Side-chain changes in a minibinder against a lipocalin-like protein

The target was a lipocalin-like domain-containing protein from Bacteroidia. The site lay across its β-strands and adjoining loops, where nonpolar surface was bordered by charged side chains. An 89-residue minibinder faced it with its first two helices.

Target sequence: MDLTGKWRYIENYGYGVAEGELYLKQKGQMLAGRIVFTDKVEGESSYMIQEFLKGELEGRKVRLEAVEFDIIHSEFPITYQLDHWFGLLVDDNTIKGVSKDGQGVEGYFEFEKVATSLPMEI

Starting binder sequence: SEHQVLHSLLIYLLEKIPDEDILEALVNLVVDTLKEYSAATTIDEMIAVFQKYVGKVKDFIKEYPDGKSFGVIFINVLKDLIANLRARQ

Structures and outcomes were computed rather than measured, with each change judged from the predicted interface. Every variant was made from, and ranked against, the best design so far, called the reference.

Trial 1. Changing binder Ile11 to Arg in helix 1 was predicted to be strongly advantageous. Isoleucine had rested against target Phe86 and Val98. Arginine left Phe86 but kept Val98, hydrogen-bonded to the backbone of target Ser99 and formed a salt bridge with target Glu106. These polar links probably outweighed its proximity to the positive target Lys100. The variant became the reference.

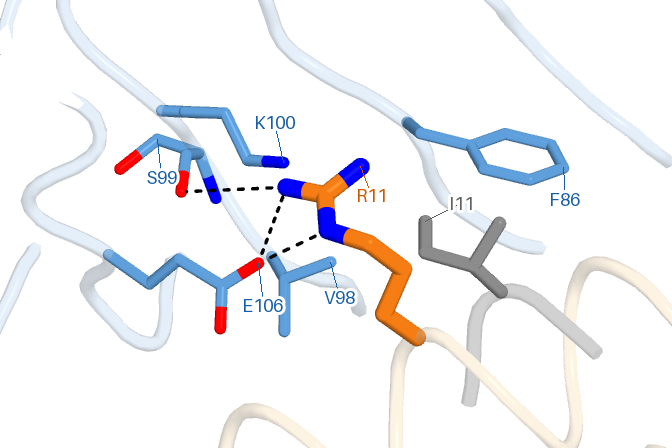
Binder Ile11 to Arg beside target Phe86, Val98, Ser99, Lys100 and Glu106, with the old side chain gray, the new one orange and target residues blue. In every panel, a dashed line is a polar contact in that particular model; only those that persist from model to model count as bonds in the text.

Trial 2. Binder Leu10 to Arg with Arg11 to Asp, both in helix 1, scored far below the reference. Leu10 had covered target Gly97 and Val98, while Arg11 had paired with target Glu106. The variant could not be placed reliably. A charge on the nonpolar patch, an acid facing Glu106, or both may have been responsible.

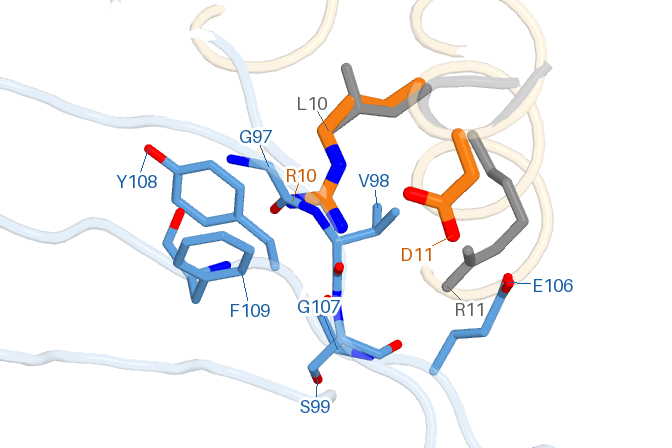
Binder Leu10 to Arg and Arg11 to Asp, overlaid on the reference pose near target Gly97, Val98 and Glu106.

Trial 3. In helix 2, binder Glu24 to Lys and Lys35 to Phe were together expected to hurt greatly. Position 24 went from a salt bridge with target Arg60 to a like charge beside it. Phe35 lay against target Ile10, Tyr108 and Glu110, without lysine's salt bridge to Glu110. Losing both charge pairs plausibly contributed, and binder His7 and Arg11 also lost hydrogen bonds to the target backbone.

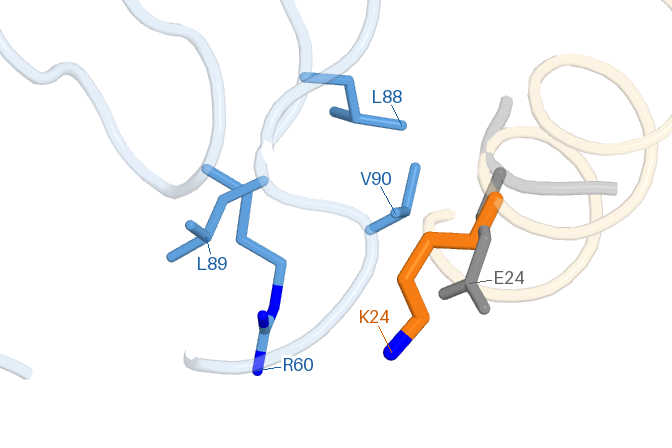
Binder Glu24 to Lys near target Arg60, Leu88 and Val90.

Trial 4. Binder Asn28 to Trp with Lys35 to Tyr, both in helix 2, was predicted to be severely damaging. Tryptophan exchanged a hydrogen bond to target Lys96 for packing against target Val90 and Lys96. Tyr35 only grazed target Tyr108, and the salt bridge to target Glu110 disappeared. The rings apparently made poor substitutes for polar contacts, though their separate costs were unresolved.

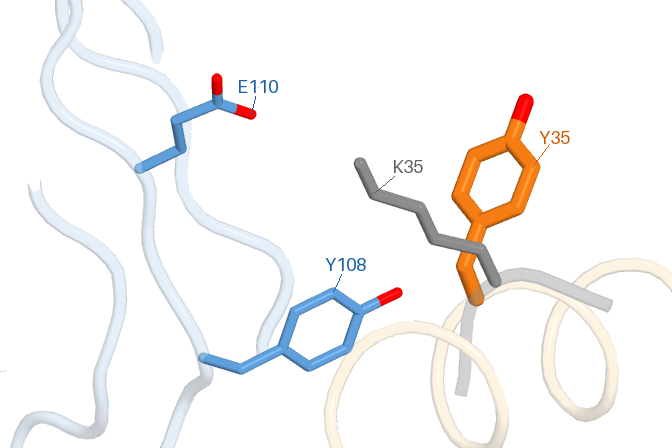
Binder Lys35 to Tyr beside target Tyr108 and Glu110.

Trial 5. On its own, binder Lys35 to Phe scored below the reference. Contact with target Tyr108 survived, but the salt bridge to target Glu110 did not, nor did the hydrogen bond from binder Asn28 to target Lys96. This suggested that lysine's charge mattered, and that Glu24 to Lys had added to the larger drop in trial 3.

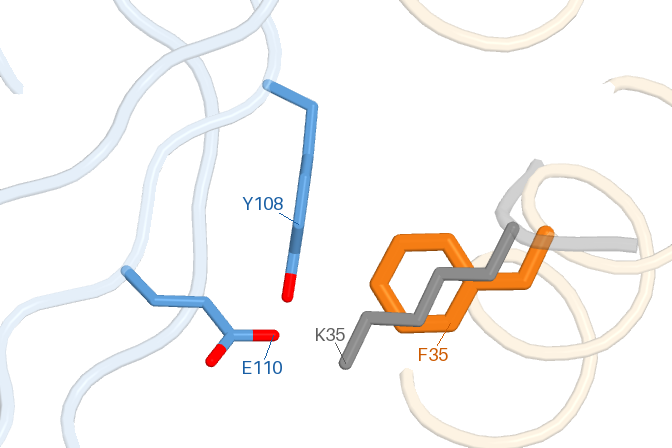
Binder Lys35 to Phe beside target Tyr108 and Glu110.

Trial 6. Binder Glu20 to Leu, early in helix 2, was expected to hurt. Glutamate had met the target loop at Gly59 and Arg60, forming a salt bridge with Arg60 and a hydrogen bond to its backbone. Leucine still touched Arg60 and bonded to it through its own backbone, but lacked both polar side-chain links, a likely reason for the decline. Binder Asp21 also lost its salt bridge to that arginine.

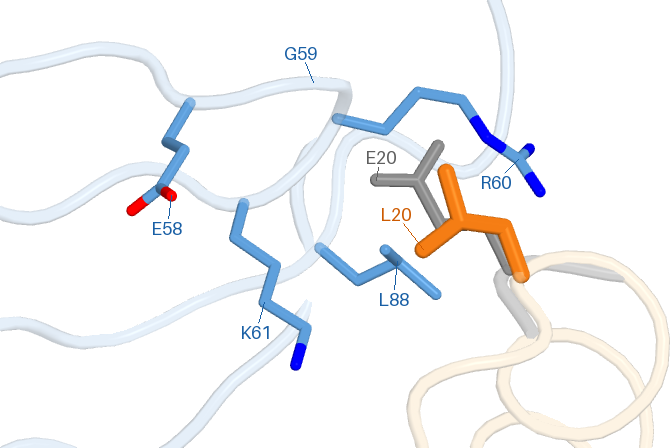
Binder Glu20 to Leu near target Gly59, Arg60 and Lys61.

Trial 7. With binder Val31 changed to Asn in helix 2, the design scored far below the reference. Valine had sat against target Lys96 and Tyr108, whereas asparagine contacted only Tyr108, adding a hydrogen bond to it. That bond may not have repaid the lost nonpolar packing and the cost of stripping water from an amide.

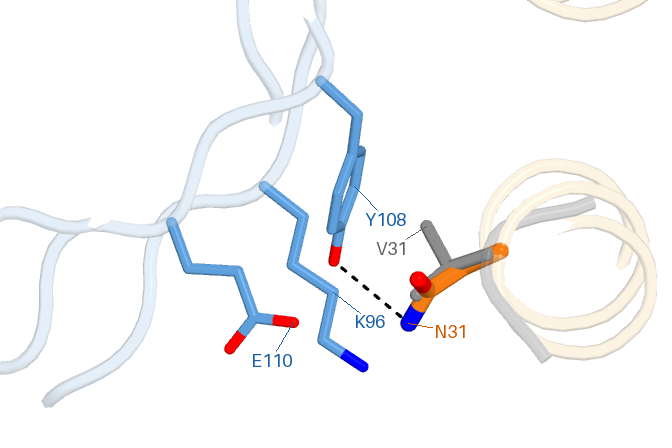
Binder Val31 to Asn among target Lys96, Tyr108 and Glu110.

Trial 8. Binder Glu15 to Phe in helix 1 and Leu23 to Ile in helix 2 were jointly predicted to be highly damaging. The original residues had touched target Phe86 and Leu88, respectively. No dependable arrangement emerged for the variant, so its contacts could not explain the result.

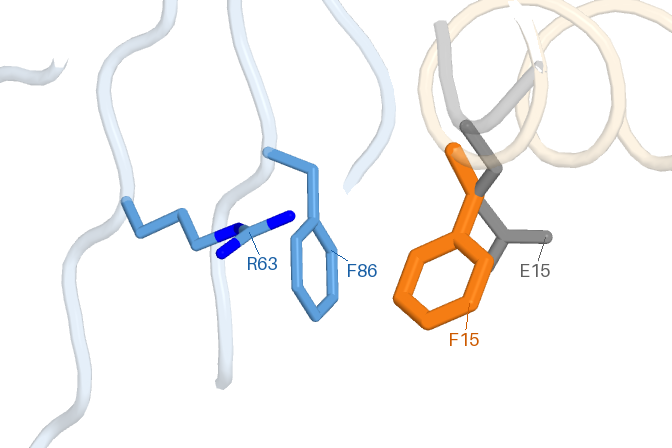
Binder Glu15 to Phe near target Arg63 and Phe86.

Trial 9. Combining binder His7 to Arg with Leu23 to Tyr was expected to hurt severely. From helix 1, His7 had fitted against target Tyr13, Glu106, Gly107 and Tyr108 and bonded to the Glu106 backbone, while Leu23 had met target Leu88. The larger replacements may have crowded these spots, but the modelled placement was too uncertain to tell.

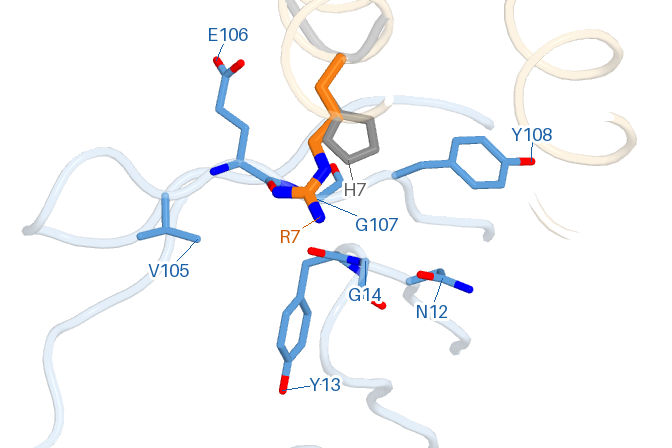
Binder His7 to Arg, overlaid on the reference pose near target Tyr13, Glu106, Gly107 and Tyr108.

Trial 10. Binder His7 to Asn with Leu14 to Lys, both in helix 1, scored far below the reference. Leu14 had covered target Phe86 and Gly87, with its backbone bonded to target Lys61. The prediction gave no trustworthy complex. A charge on that nonpolar surface was a plausible cause, although loss of the histidine ring's packing could also have contributed.

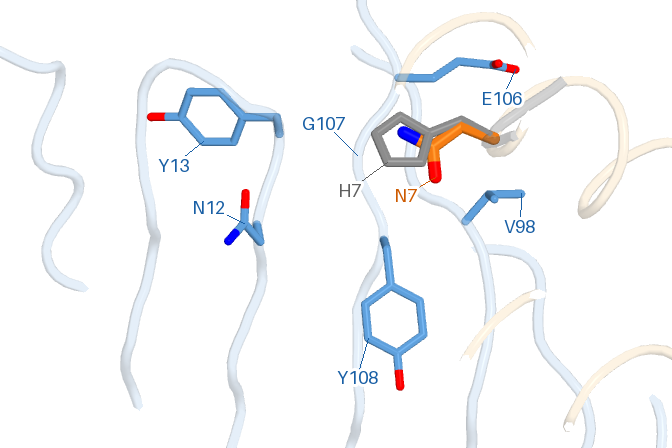
Binder His7 to Asn, overlaid on the reference pose near target Tyr13, Val98, Glu106 and Tyr108.

Trial 11. The adjacent binder changes Leu14 to Gln and Glu15 to Phe were predicted to be very damaging. Both original residues had contacted target Phe86, and the variant's position on the target was unresolved. A polar residue at 14 again came under suspicion, but so did Phe15, which had also been present in trial 8.

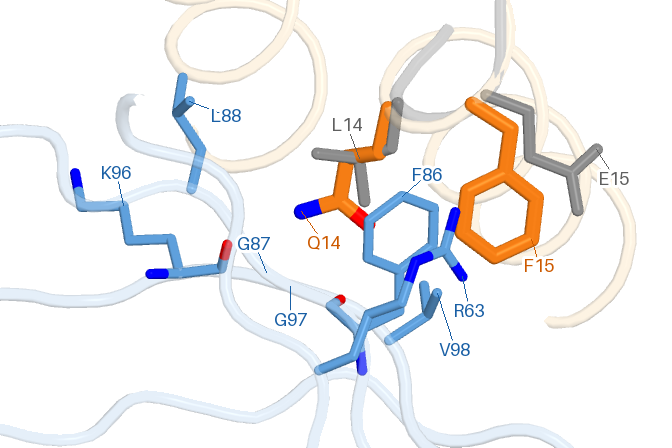
Binder Leu14 to Gln and Glu15 to Phe, overlaid on the reference pose near target Arg63, Phe86, Gly87 and Val98.

Trial 12. Binder His7 to Val together with Glu24 to Ala was expected to help. Valine gave up target Tyr13 and the bond to the target Glu106 backbone, but still lay against Glu106, Gly107 and Tyr108 and gained target Val98. Binder His3 took over both lost contacts. Ala24 stayed on target Val90 without the salt bridge to target Arg60, which was evidently dispensable here. Helix 1 may have fitted better, though neither change was tested alone. This variant became the reference.

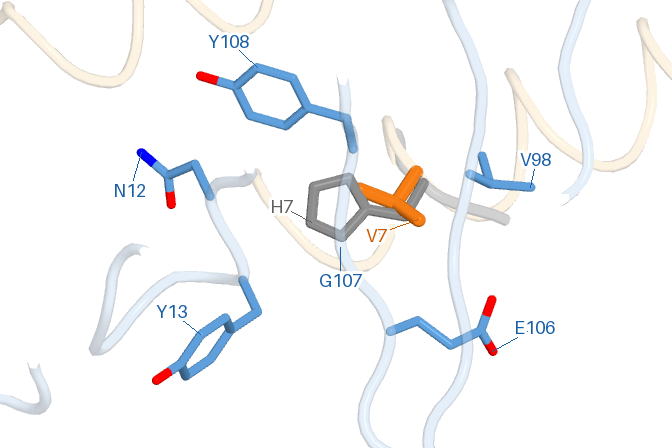
Binder His7 to Val near target Tyr13, Val98, Glu106, Gly107 and Tyr108.

Trial 13. Binder His3 to Gln in helix 1, with Glu20 to Tyr, scored about level with the reference. Glutamine kept target Tyr108 but traded histidine's contacts with target Tyr13, Gly14 and Glu106 for hydrogen bonds to target Asn12. Tyr20 bonded to the backbone of target Leu89 and Val90 instead of Arg60, and reached target Leu88. Gains and losses seemed to balance, and neither change was kept.

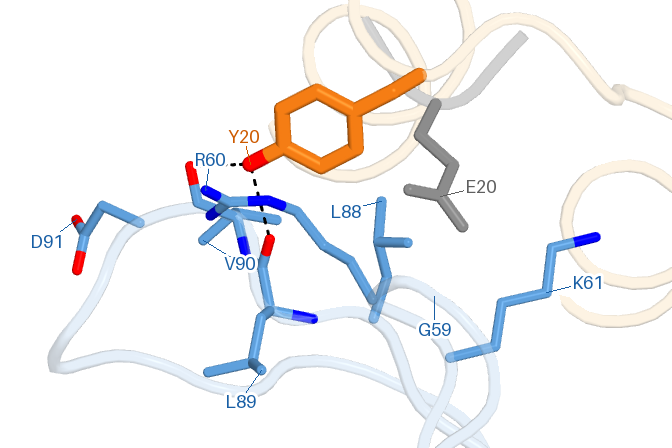
Binder Glu20 to Tyr near target Arg60, Leu88, Leu89 and Val90.

Trial 14. In helix 2, binder Val27 to Ile was predicted to be tolerated, with no clear gain. The larger side chain retained target Val90 and Lys96 and added target Leu88. Losses elsewhere, including the bond from binder His3 to the target Glu106 backbone, may have offset this. Valine was retained.

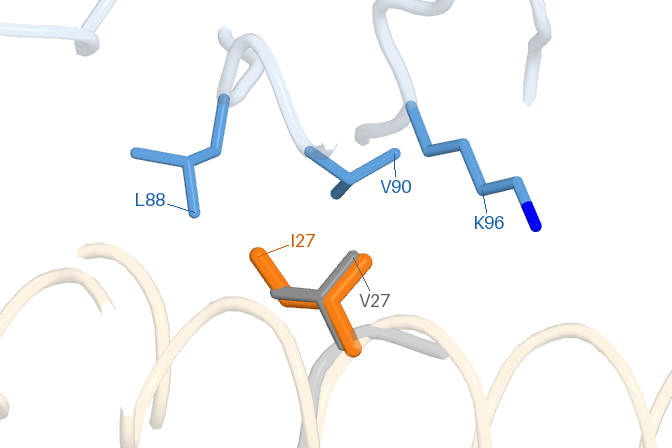
Binder Val27 to Ile among target Leu88, Val90 and Lys96.

Trial 15. Alone, binder Glu20 to Tyr was expected neither to help nor to hurt. Like glutamate, tyrosine touched target Gly59 and Arg60 and bonded to the Arg60 backbone. It also bonded to the target Glu58 backbone and reached target Lys61 and Leu88. Its hydroxyl might explain why it fared better than leucine, although leucine was tested on an earlier reference. The change was not carried forward.

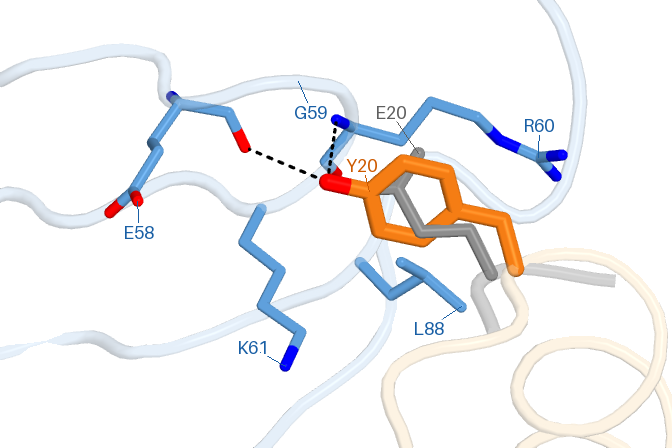
Binder Glu20 to Tyr near target Glu58, Gly59, Arg60, Lys61 and Leu88.

Trial 16. Binder Val27 to Ala and Leu34 to Ala, both in helix 2, together scored about the same as the reference. Ala27 lost target Lys96 and only brushed target Val90. Ala34 still met target Tyr108, though binder Lys35 no longer did. Bulk at these two positions appeared to matter little, and the reference stood.

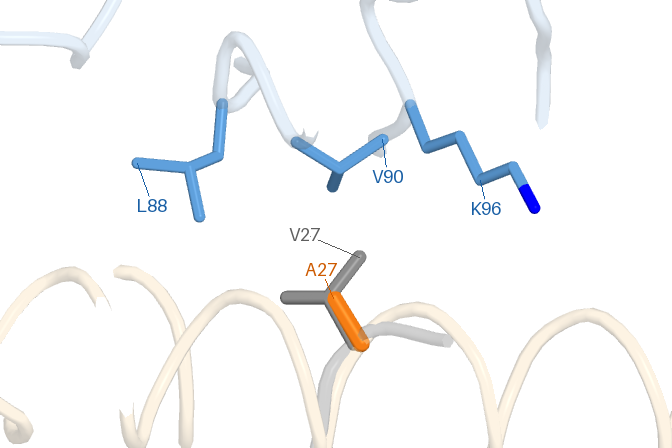
Binder Val27 to Ala among target Leu88, Val90 and Lys96.

The best design overall was the trial 12 variant, which carried His7 to Val, Ile11 to Arg and Glu24 to Ala. It scored far above the start, and its interface was predicted with confidence.

Final binder sequence: SEHQVLVSLLRYLLEKIPDEDILAALVNLVVDTLKEYSAATTIDEMIAVFQKYVGKVKDFIKEYPDGKSFGVIFINVLKDLIANLRARQ

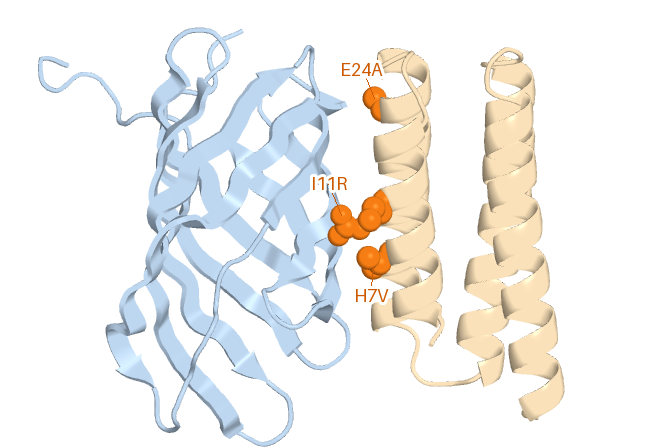
The whole final complex, with the target pale blue, the binder pale orange and side chains that differ from the start as orange spheres.

Against this target, the predictions favored nonpolar packing on the strands, bordered by complementary charges. The clearest evidence supported binder Arg11 reaching target Ser99 and Glu106, a nonpolar Val31 against target Lys96, and Lys35 paired with target Glu110. Paired changes gave less direct support for binder leucines at 10 and 14 over target Phe86, Gly97 and Val98, for Leu23 on target Leu88, and for the compact combination of Val7 and Ala24. Binder position 20 appeared to suit a side chain able to hydrogen-bond to the target backbone around Arg60, while positions 27 and 34 accepted other nonpolar sizes.

The predictions disfavored leucine at binder position 20, asparagine at 31, an aromatic ring at 35 and probably a positive charge at 24 beside target Arg60. With less certainty, they also argued against charged or polar residues at binder positions 10 and 14, an acid at 11 and phenylalanine at 15.